# A nanobody against barstar, replacement by replacement

A lone arginine stood among the acidic side chains of this site on barstar, the barnase inhibitor, here from Micromonosporaceae. Methionines and tryptophans gave the same surface a partly nonpolar character. All structures and binding outcomes described here were predicted by computation, and none was measured.

Target sequence: MADDEDLPVLVVDGAAFSDLEGFAREISKLIPYGGTWNGNLNDFDGLLRGKWGPFPEGGWVFRWVNSDLSRTALGYEATAVWREGLRRRCHPSHREGLEADIAAARRGEGETLFDMIVEMIRAHGAGGEEWEDNVVLELV

Starting nanobody: DVQLVESGGGLVQPGGSLRLSCAASESTFGKHKMAWYRQGPGEQRELVAVINRWGLPNYADSVKGRFTISRDNAKNMVYLLMSNLRPEDTAVYYCNRLKGGPWGQGTQVTVSS

The predicted pose of the binder on its target:
């Protein structure tokens, strides 16, 4: 075992939740000192940013076990529900686009919450825009 | 090959508001996270606000609740609405992608009574 970097491993279990609210509860278990995240995706990217978020600044492994279950739980139906919830805060100039996105999700098209969350995590690791945060995503 | 032009700065009293604009020339603007940075006198440039390609914003703690970042991908524009301004917000403000690149000249914001 050659181990140049021994990063802390934080585990999220896809078998432990079935929607975005549940995902938020699982993420909150990983936040030190009783911190929580309420599932507002506006804040998720900031949680992952080393200087702003609660996770180790030197890097860490995001180990997502049973991730195929998460792909379903955060799939098109959950995505449509999440986008429908955005209607209450959507500027009128963006409503046509939002409705198109909702319809696409209802047809099983476009990006899902799972896709968006994975992309957000990967942006903070090797090859991402914020690679210096050194977040290593493992989908198992 | 990105050109960034910041505007909208000025002199404002504490508690006041300003809206900064950033015009970008890059055709792939809408695929990148965009950010506002600021640099006070004698300070390093610091990240203030970020907005991802889905329009989801996040902020440094020092400005959260007072600043709002937004983008208009059709116009290749990024904005920063600053409200309840404080003297410590005085800085040259820059926009850029998070990977960086050539910086624009920035726009000066001065908060003074």
């Amino acid at each position: 075992m050659a181990d140049d970097e021994d990063l802390p491993v934080l585990v999220v279990d896809g078998a432990a939740f079935s929607d975005l609210e549940g995902f938020a509860r699982e993420i909150s278990k990983l936040i030190p000192y009783g911190g929580t995240w309420n599932g507002n995706l506006n804040d998720f990217d900031g949680l992952l940013r080393g200087k702003w978020g609660p996770f180790p600044e030197g890097g860490w492994v995001f180990r997502w076990v049973n991730s195929d279950l998460s792909r379903t739980a955060l799939g098109y139906e959950a995505t449509a529900v999440w986008r429908e919830g955005l209607r209450r805060r959507c500027h009128p100039s963006h409503r046509e686009g939002l409705e198109a996105d909702i319809a696409a999700a209802r047809r099983g098209e476009g990006e899902t919450l799972f896709d968006m969350i994975v992309e957000m995590i990967r942006a903070h690791g090797a090859g991402g825009e914020e690679w210096e945060d050194n977040v290593v995503l493992e989908l198992v | 090959d990105v050109q960034l032009v910041e505007s909208g700065g000025g002199l404002v009293q504490p508690g006041g508001s300003l809206r900064l604009s950033c015009a970008a020339s890059e055709s792939t603007f809408g695929k990148h996270k965009m950010a506002w940075y600021r640099q006070g006198p004698g300070e390093q440039r610091e990240l203030v606000a970020v907005i991802n390609r889905w329009g989801l914003p996040n902020y440094a703690d020092s400005v959260k609740g007072r600043f709002t970042i937004s983008r208009d991908n059709a116009k290749n524009m990024v904005y920063l609405l600053m409200s309840n301004l404080r003297p410590e917000d005085t800085a040259v403000y820059y926009c850029n992608r998070l990977k960086g690149g050539p910086w624009g000249q920035g726009t000066q914001v001065t908060v003074s009574s």

Residues were numbered sequentially along each chain, not by an antibody scheme. In the starting model, the binder's CDR2 loop supplied much of the interface, joined by CDR1, CDR3 and the framework. Each mutant was compared with the baseline, the best design up to that point.

## G55K

G55K appeared inconsequential for predicted binding and was not retained. Neither glycine nor lysine at this CDR2 position kept a steady contact with barstar. Binder Lys99 gained a salt bridge to target Glu132, without evident benefit.

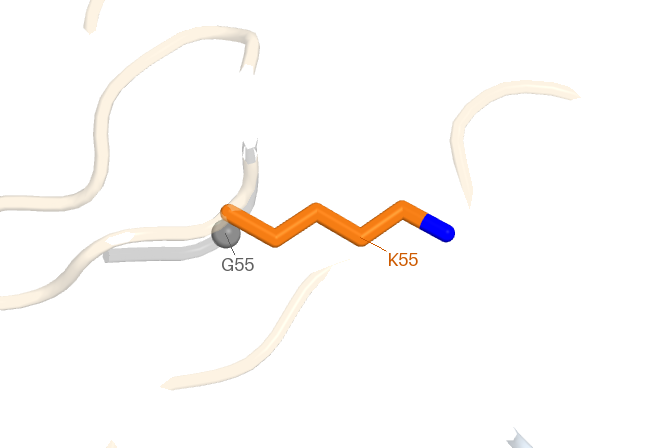
G55K, with the old residue gray and the new one orange; target residues, blue in other close-ups, were too distant to draw. Here and below, any dashes link polar atoms that lie close in one sampled model; the text counts only contacts that most of the models share.

## N52V and N58V

With N52V and N58V in CDR2, the binder was predicted to bind far more loosely. Its Asn52 had only grazed target Met120, whereas Asn58 had rested against target Gly46 and Trp52 and hydrogen-bonded to Arg49. The mutant could not be placed reliably on barstar. A valine side chain could not have made that hydrogen bond, although either replacement might have caused the loss.

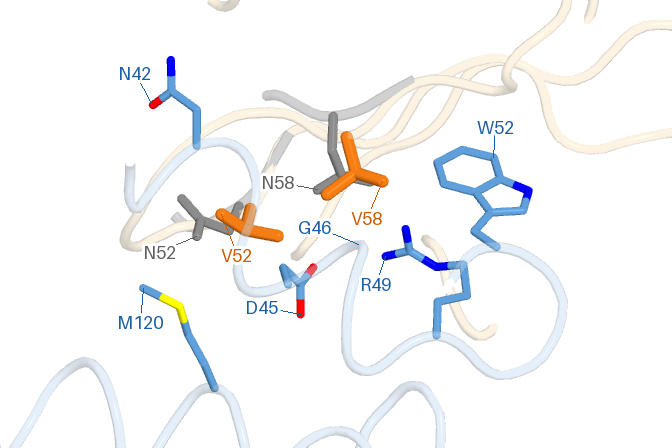
N52V and N58V laid onto the baseline pose, near target Asp45, Gly46, Arg49, Trp52 and Met120.

## L98I

In the calculations, L98I appeared to boost binding greatly, and this mutant became the baseline. The CDR3 leucine had lain against target Glu130, while isoleucine touched both Glu129 and Glu130. Elsewhere, binder Leu47 met target Arg49, and binder Asn58 gained a hydrogen bond to target Asp45. Branching closer to the backbone may have fitted the glutamate-bearing loop better and helped the wider interface settle.

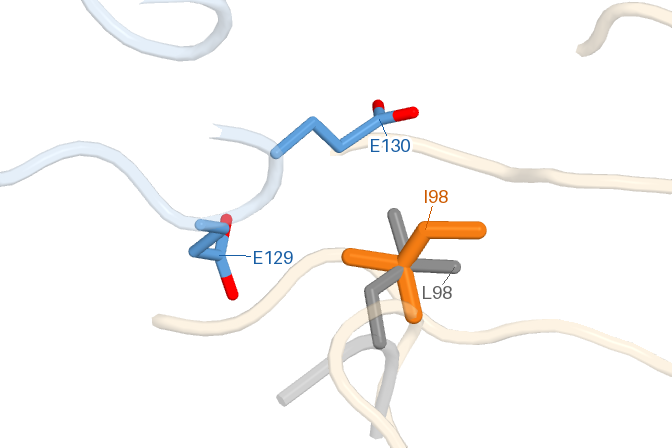
L98I beside target Glu129 and Glu130.

## W54Y and N58L

W54Y with N58L, compared with the new baseline, was predicted to reduce affinity sharply. In CDR2, Trp54 had covered target Glu111, Met116, Glu119 and Met120 and hydrogen-bonded to Glu111, while Asn58 had bonded to target Asp45 and Arg49. No dependable model of the mutant complex emerged. The smaller ring and the missing amide were both plausible causes.

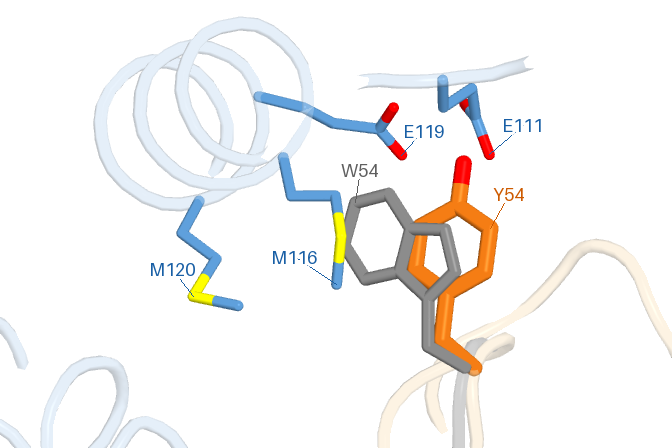
W54Y laid onto the baseline pose, with target Glu111, Met116, Glu119 and Met120.

## H32T and N52Y

H32T with N52Y appeared highly detrimental to predicted binding. His32 in CDR1 had merely brushed target Glu129, as binder Asn52 had target Met120, and the mutant's placement was uncertain. Such light contacts did not explain the loss, though the bulky tyrosine may have crowded the interface.

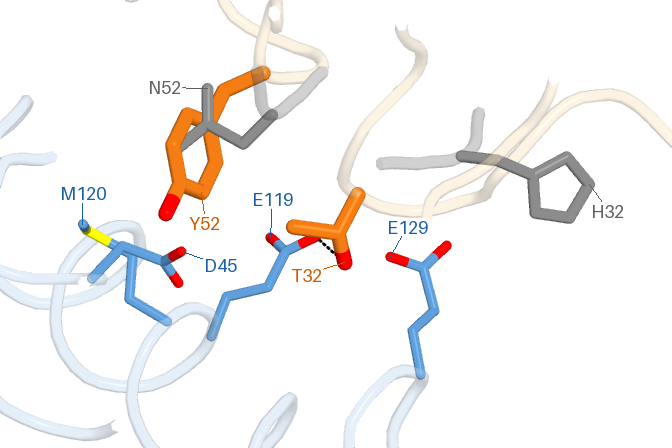
H32T and N52Y with target Asp45, Glu119, Met120 and Glu129.

## N58D and Y59Q

Once N58D and Y59Q were introduced into CDR2, the binder was expected to hold barstar much more loosely. Asp58 formed a salt bridge with target Arg49 and touched Trp52, but lacked asparagine's hydrogen bond to Asp45. Binder position 59 skimmed target Trp52 before and after, and binder Leu47 lost contact with Arg49. Repulsion from target Asp45 may have outweighed the new salt bridge, although Y59Q could also have contributed.

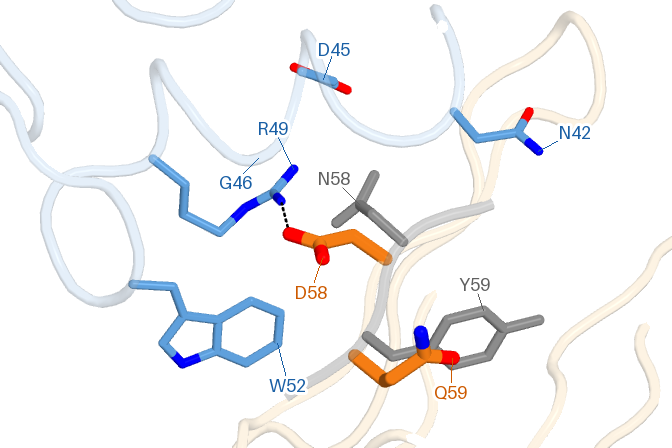
N58D and Y59Q near target Asn42, Asp45, Gly46, Arg49 and Trp52.

## W54V

As modelled, W54V appeared to compromise binding severely. The binder's tryptophan had spanned target Met116, Met120 and the neighboring glutamates, and with valine no convincing arrangement was found. Valine was probably too small to cover this patch, and its side chain offered no hydrogen bond to target Glu111.

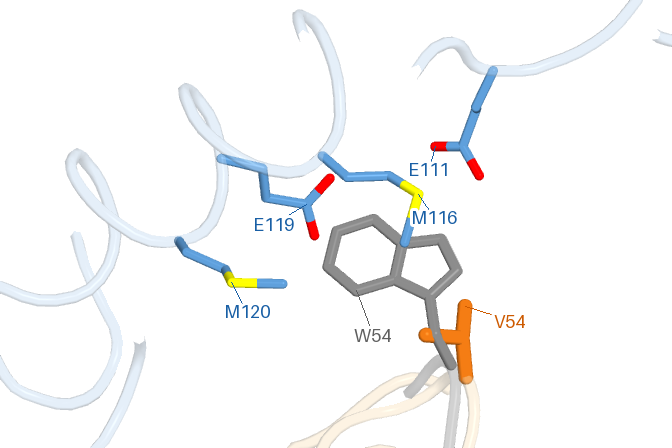
W54V laid onto the baseline pose, with target Glu111, Met116, Glu119 and Met120.

## K33W

K33W was predicted to lower affinity far below the baseline. This CDR1 lysine had formed salt bridges with target Asp45 and Glu130 and a hydrogen bond with His124, despite the like charge of Arg49 nearby. The mutant had no reliable binding geometry, plausibly because a neutral ring could not satisfy the carboxylates.

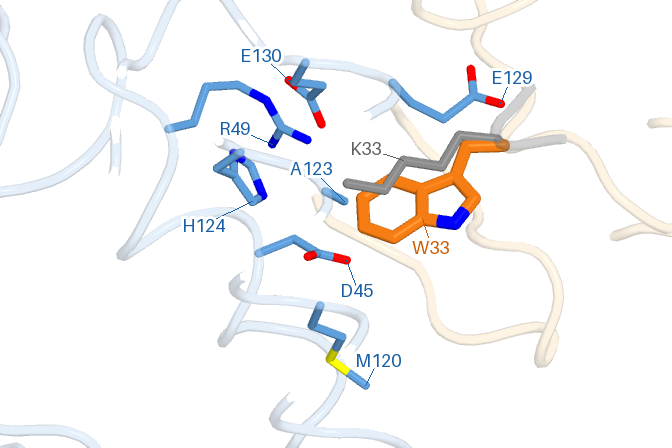
K33W among target Asp45, Arg49, His124, Glu129 and Glu130.

## N58L

N58L alone appeared strongly detrimental to computed binding. The binder's asparagine had linked target Asp45 and Arg49, and with leucine the complex was poorly defined. Since the two side chains were broadly similar in size, the loss pointed to the amide's ability both to donate and to accept hydrogen bonds.

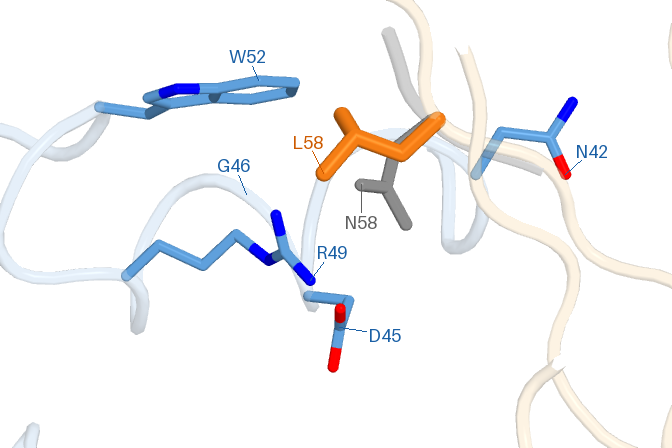
N58L beside target Asn42, Asp45, Gly46, Arg49 and Trp52.

## K33N

With K33N, the binder was predicted to bind far more weakly. Lysine had paired with target Asp45 and Glu130, whereas the asparagine mutant could not be positioned with confidence. A small polar residue thus served no better than a large aromatic one, suggesting a need for lysine's charge and reach.

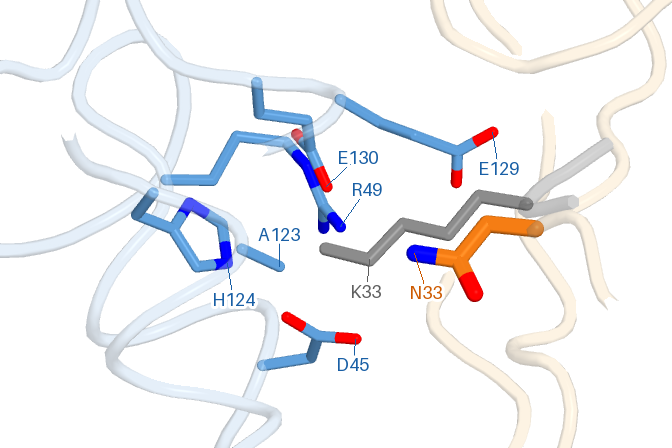
K33N among target Asp45, Arg49, His124, Glu129 and Glu130.

## N52D and Y59F

In the predictions, N52D with Y59F appeared to compromise binding. These CDR2 positions still only grazed target Met120 and Trp52, respectively. Binder Asn58, however, lost its hydrogen bond to target Asp45, while binder Lys99 gained a salt bridge to Glu132. Added negative charge may have suited this acidic site poorly, but neither replacement was tested alone.

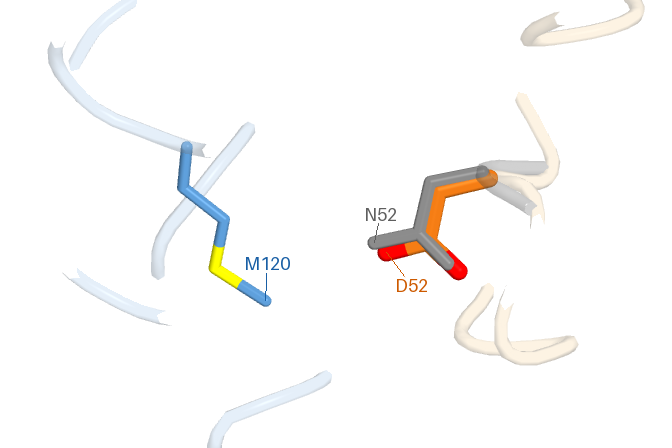
N52D beside target Met120.

## H32G and P57G

H32G with P57G was predicted to enhance affinity greatly, and both joined L98I in the baseline. In CDR2, Pro57 had rested against target Asn42, whereas Gly57 made a backbone hydrogen bond to it. Binder position 32 remained in marginal contact with target Glu129. Exchanging proline's ring for a flexible residue with a free backbone NH may have allowed the bond, although the gain could not be assigned to either glycine alone.

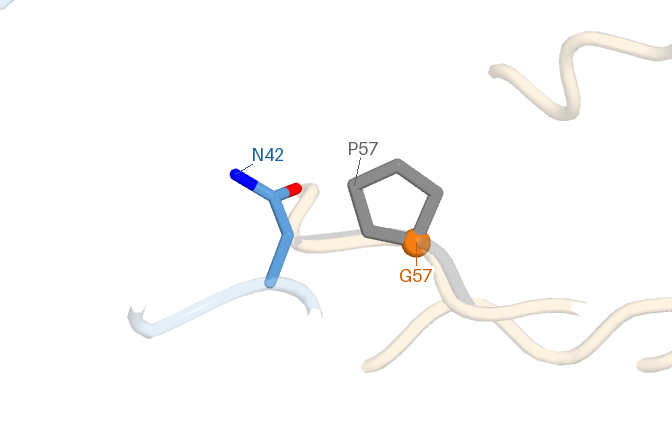
P57G beside target Asn42.

## R53L

R53L appeared very damaging to predicted binding. The CDR2 arginine had formed salt bridges with target Glu111 and Glu119, and the leucine mutant yielded no trustworthy complex. A short hydrocarbon side chain presumably left both carboxylates without their partner.

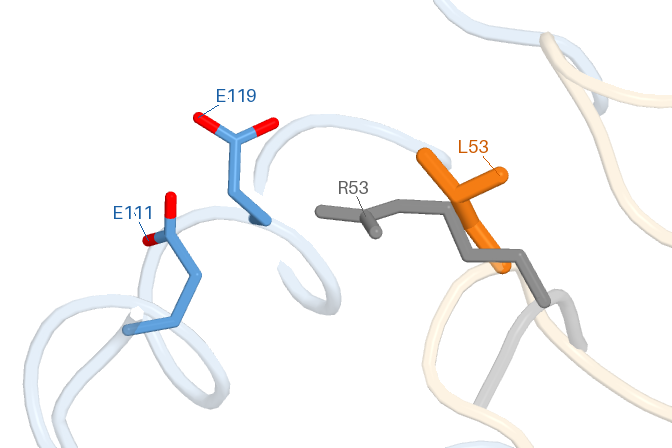
R53L with target Glu111 and Glu119.

## W54R and N58Y

Once W54R and N58Y were introduced, the modelled binder bound far more loosely. The pair removed both the indole lying over target Met116 and Met120 and the amide linking target Asp45 and Arg49. No new contacts could be assigned with confidence. Extra positive charge evidently did not compensate, even on an acidic target.

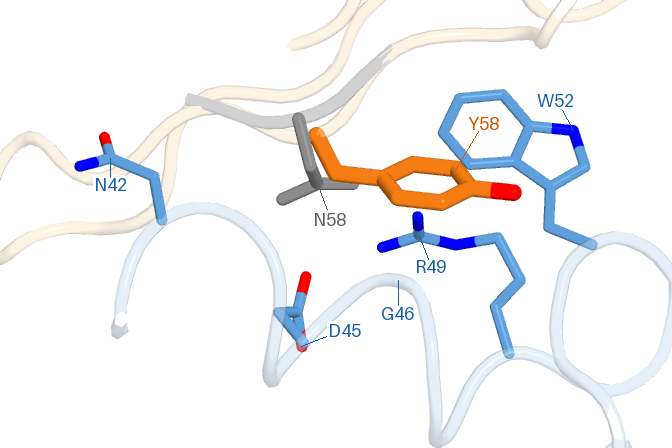
N58Y laid onto the baseline pose, near target Asn42, Asp45, Gly46, Arg49 and Trp52.

## R53Y

As computed, R53Y appeared to weaken binding greatly. Where arginine had bridged target Glu111 and Glu119, tyrosine made no lasting contact. Binder Arg97 and Lys99 gained salt bridges to target Glu129 and Glu132, and binder Leu56 reached Met120, but some packing against target Arg49 and Glu129 was lost. Ion pairs elsewhere seemed a poor substitute for those of Arg53.

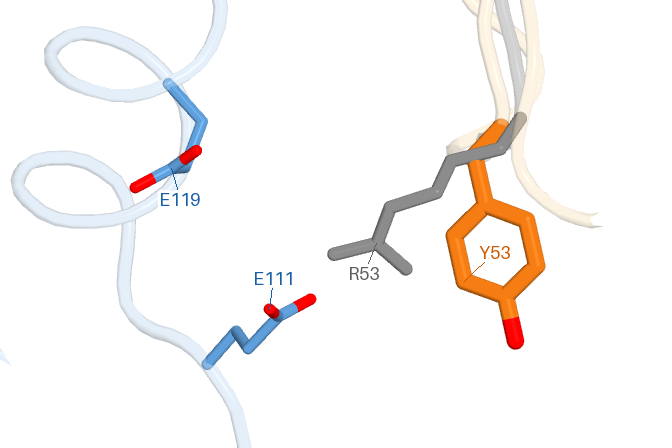
R53Y with target Glu111 and Glu119.

## L56N and I98L

L56N with I98L was predicted to reduce affinity steeply from the baseline. In CDR2, Asn56 kept leucine's contacts with target Leu41 and Asn42 and added a hydrogen bond to Asn42, but binder Gly57 lost its own. The contacts gained earlier with Ile98 also disappeared, including its packing against target Glu129. The reversion probably explained part of the loss, leaving the effect of L56N uncertain.

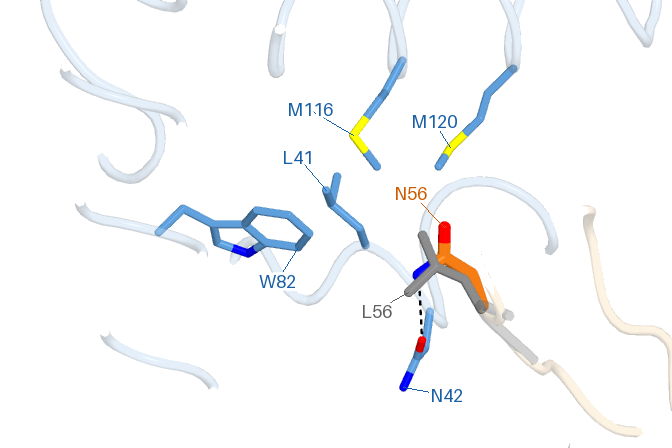
L56N near target Leu41, Asn42, Trp82, Met116 and Met120.

## R53K and W54Y

R53K with W54Y appeared highly detrimental to modelled binding. Binder Lys53 touched target Glu119 but formed neither of arginine's salt bridges. Binder Tyr54 kept the hydrogen bond to target Glu111 and the contact with Met116, yet no longer reached Glu119 or Met120. Charge and aromaticity were conserved, so size and shape probably mattered at one or both positions.

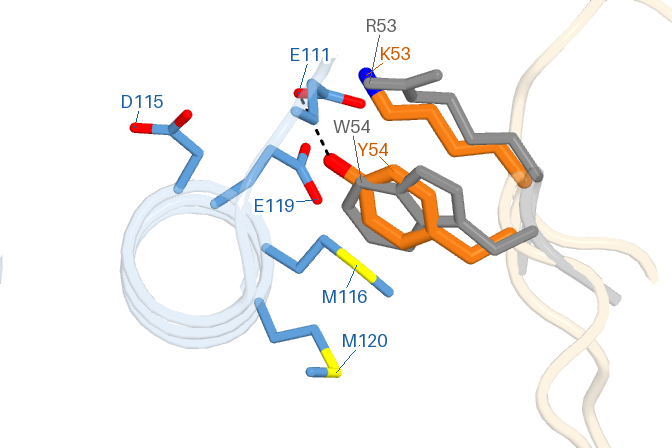
R53K and W54Y with target Glu111, Asp115, Met116, Glu119 and Met120.

## The resulting design and the preferences of the site

The best design carried H32G, P57G and L98I. It had a confidently modelled interface and was predicted to bind far better than the starting nanobody.

Final sequence: DVQLVESGGGLVQPGGSLRLSCAASESTFGKGKMAWYRQGPGEQRELVAVINRWGLGNYADSVKGRFTISRDNAKNMVYLLMSNLRPEDTAVYYCNRIKGGPWGQGTQVTVSS

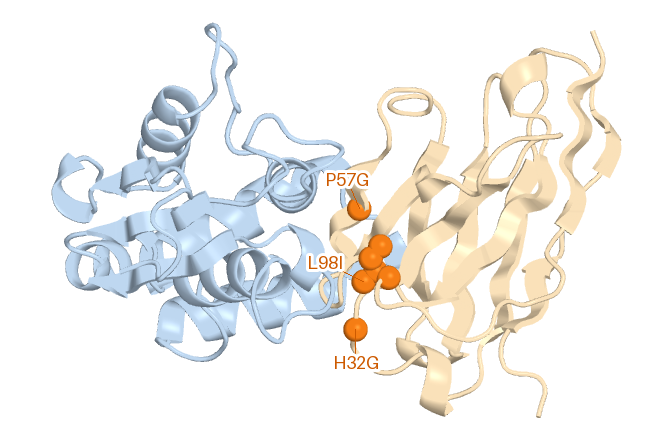
The final complex, with barstar pale blue, the nanobody pale orange and the replaced residues as orange spheres.

The predictions favored a binder that met this site's carboxylates with long, well-placed positive side chains: Lys33 for target Asp45 and Glu130, and Arg53 for target Glu111 and Glu119. They also favored the broad indole of binder Trp54 over the target's methionines, and the neutral amide of binder Asn58 between target Asp45 and Arg49. Every mutant that altered one of these four positions fared far worse.

Predicted gains came from around this core, through isoleucine at binder position 98 and the glycines introduced together at 32 and 57. The models argued against shrinking the aromatic ring, removing either positive charge or trading the core's contacts for salt bridges elsewhere. Less certainly, since it was only changed alongside other residues, they also favored leaving binder Asn52 in place.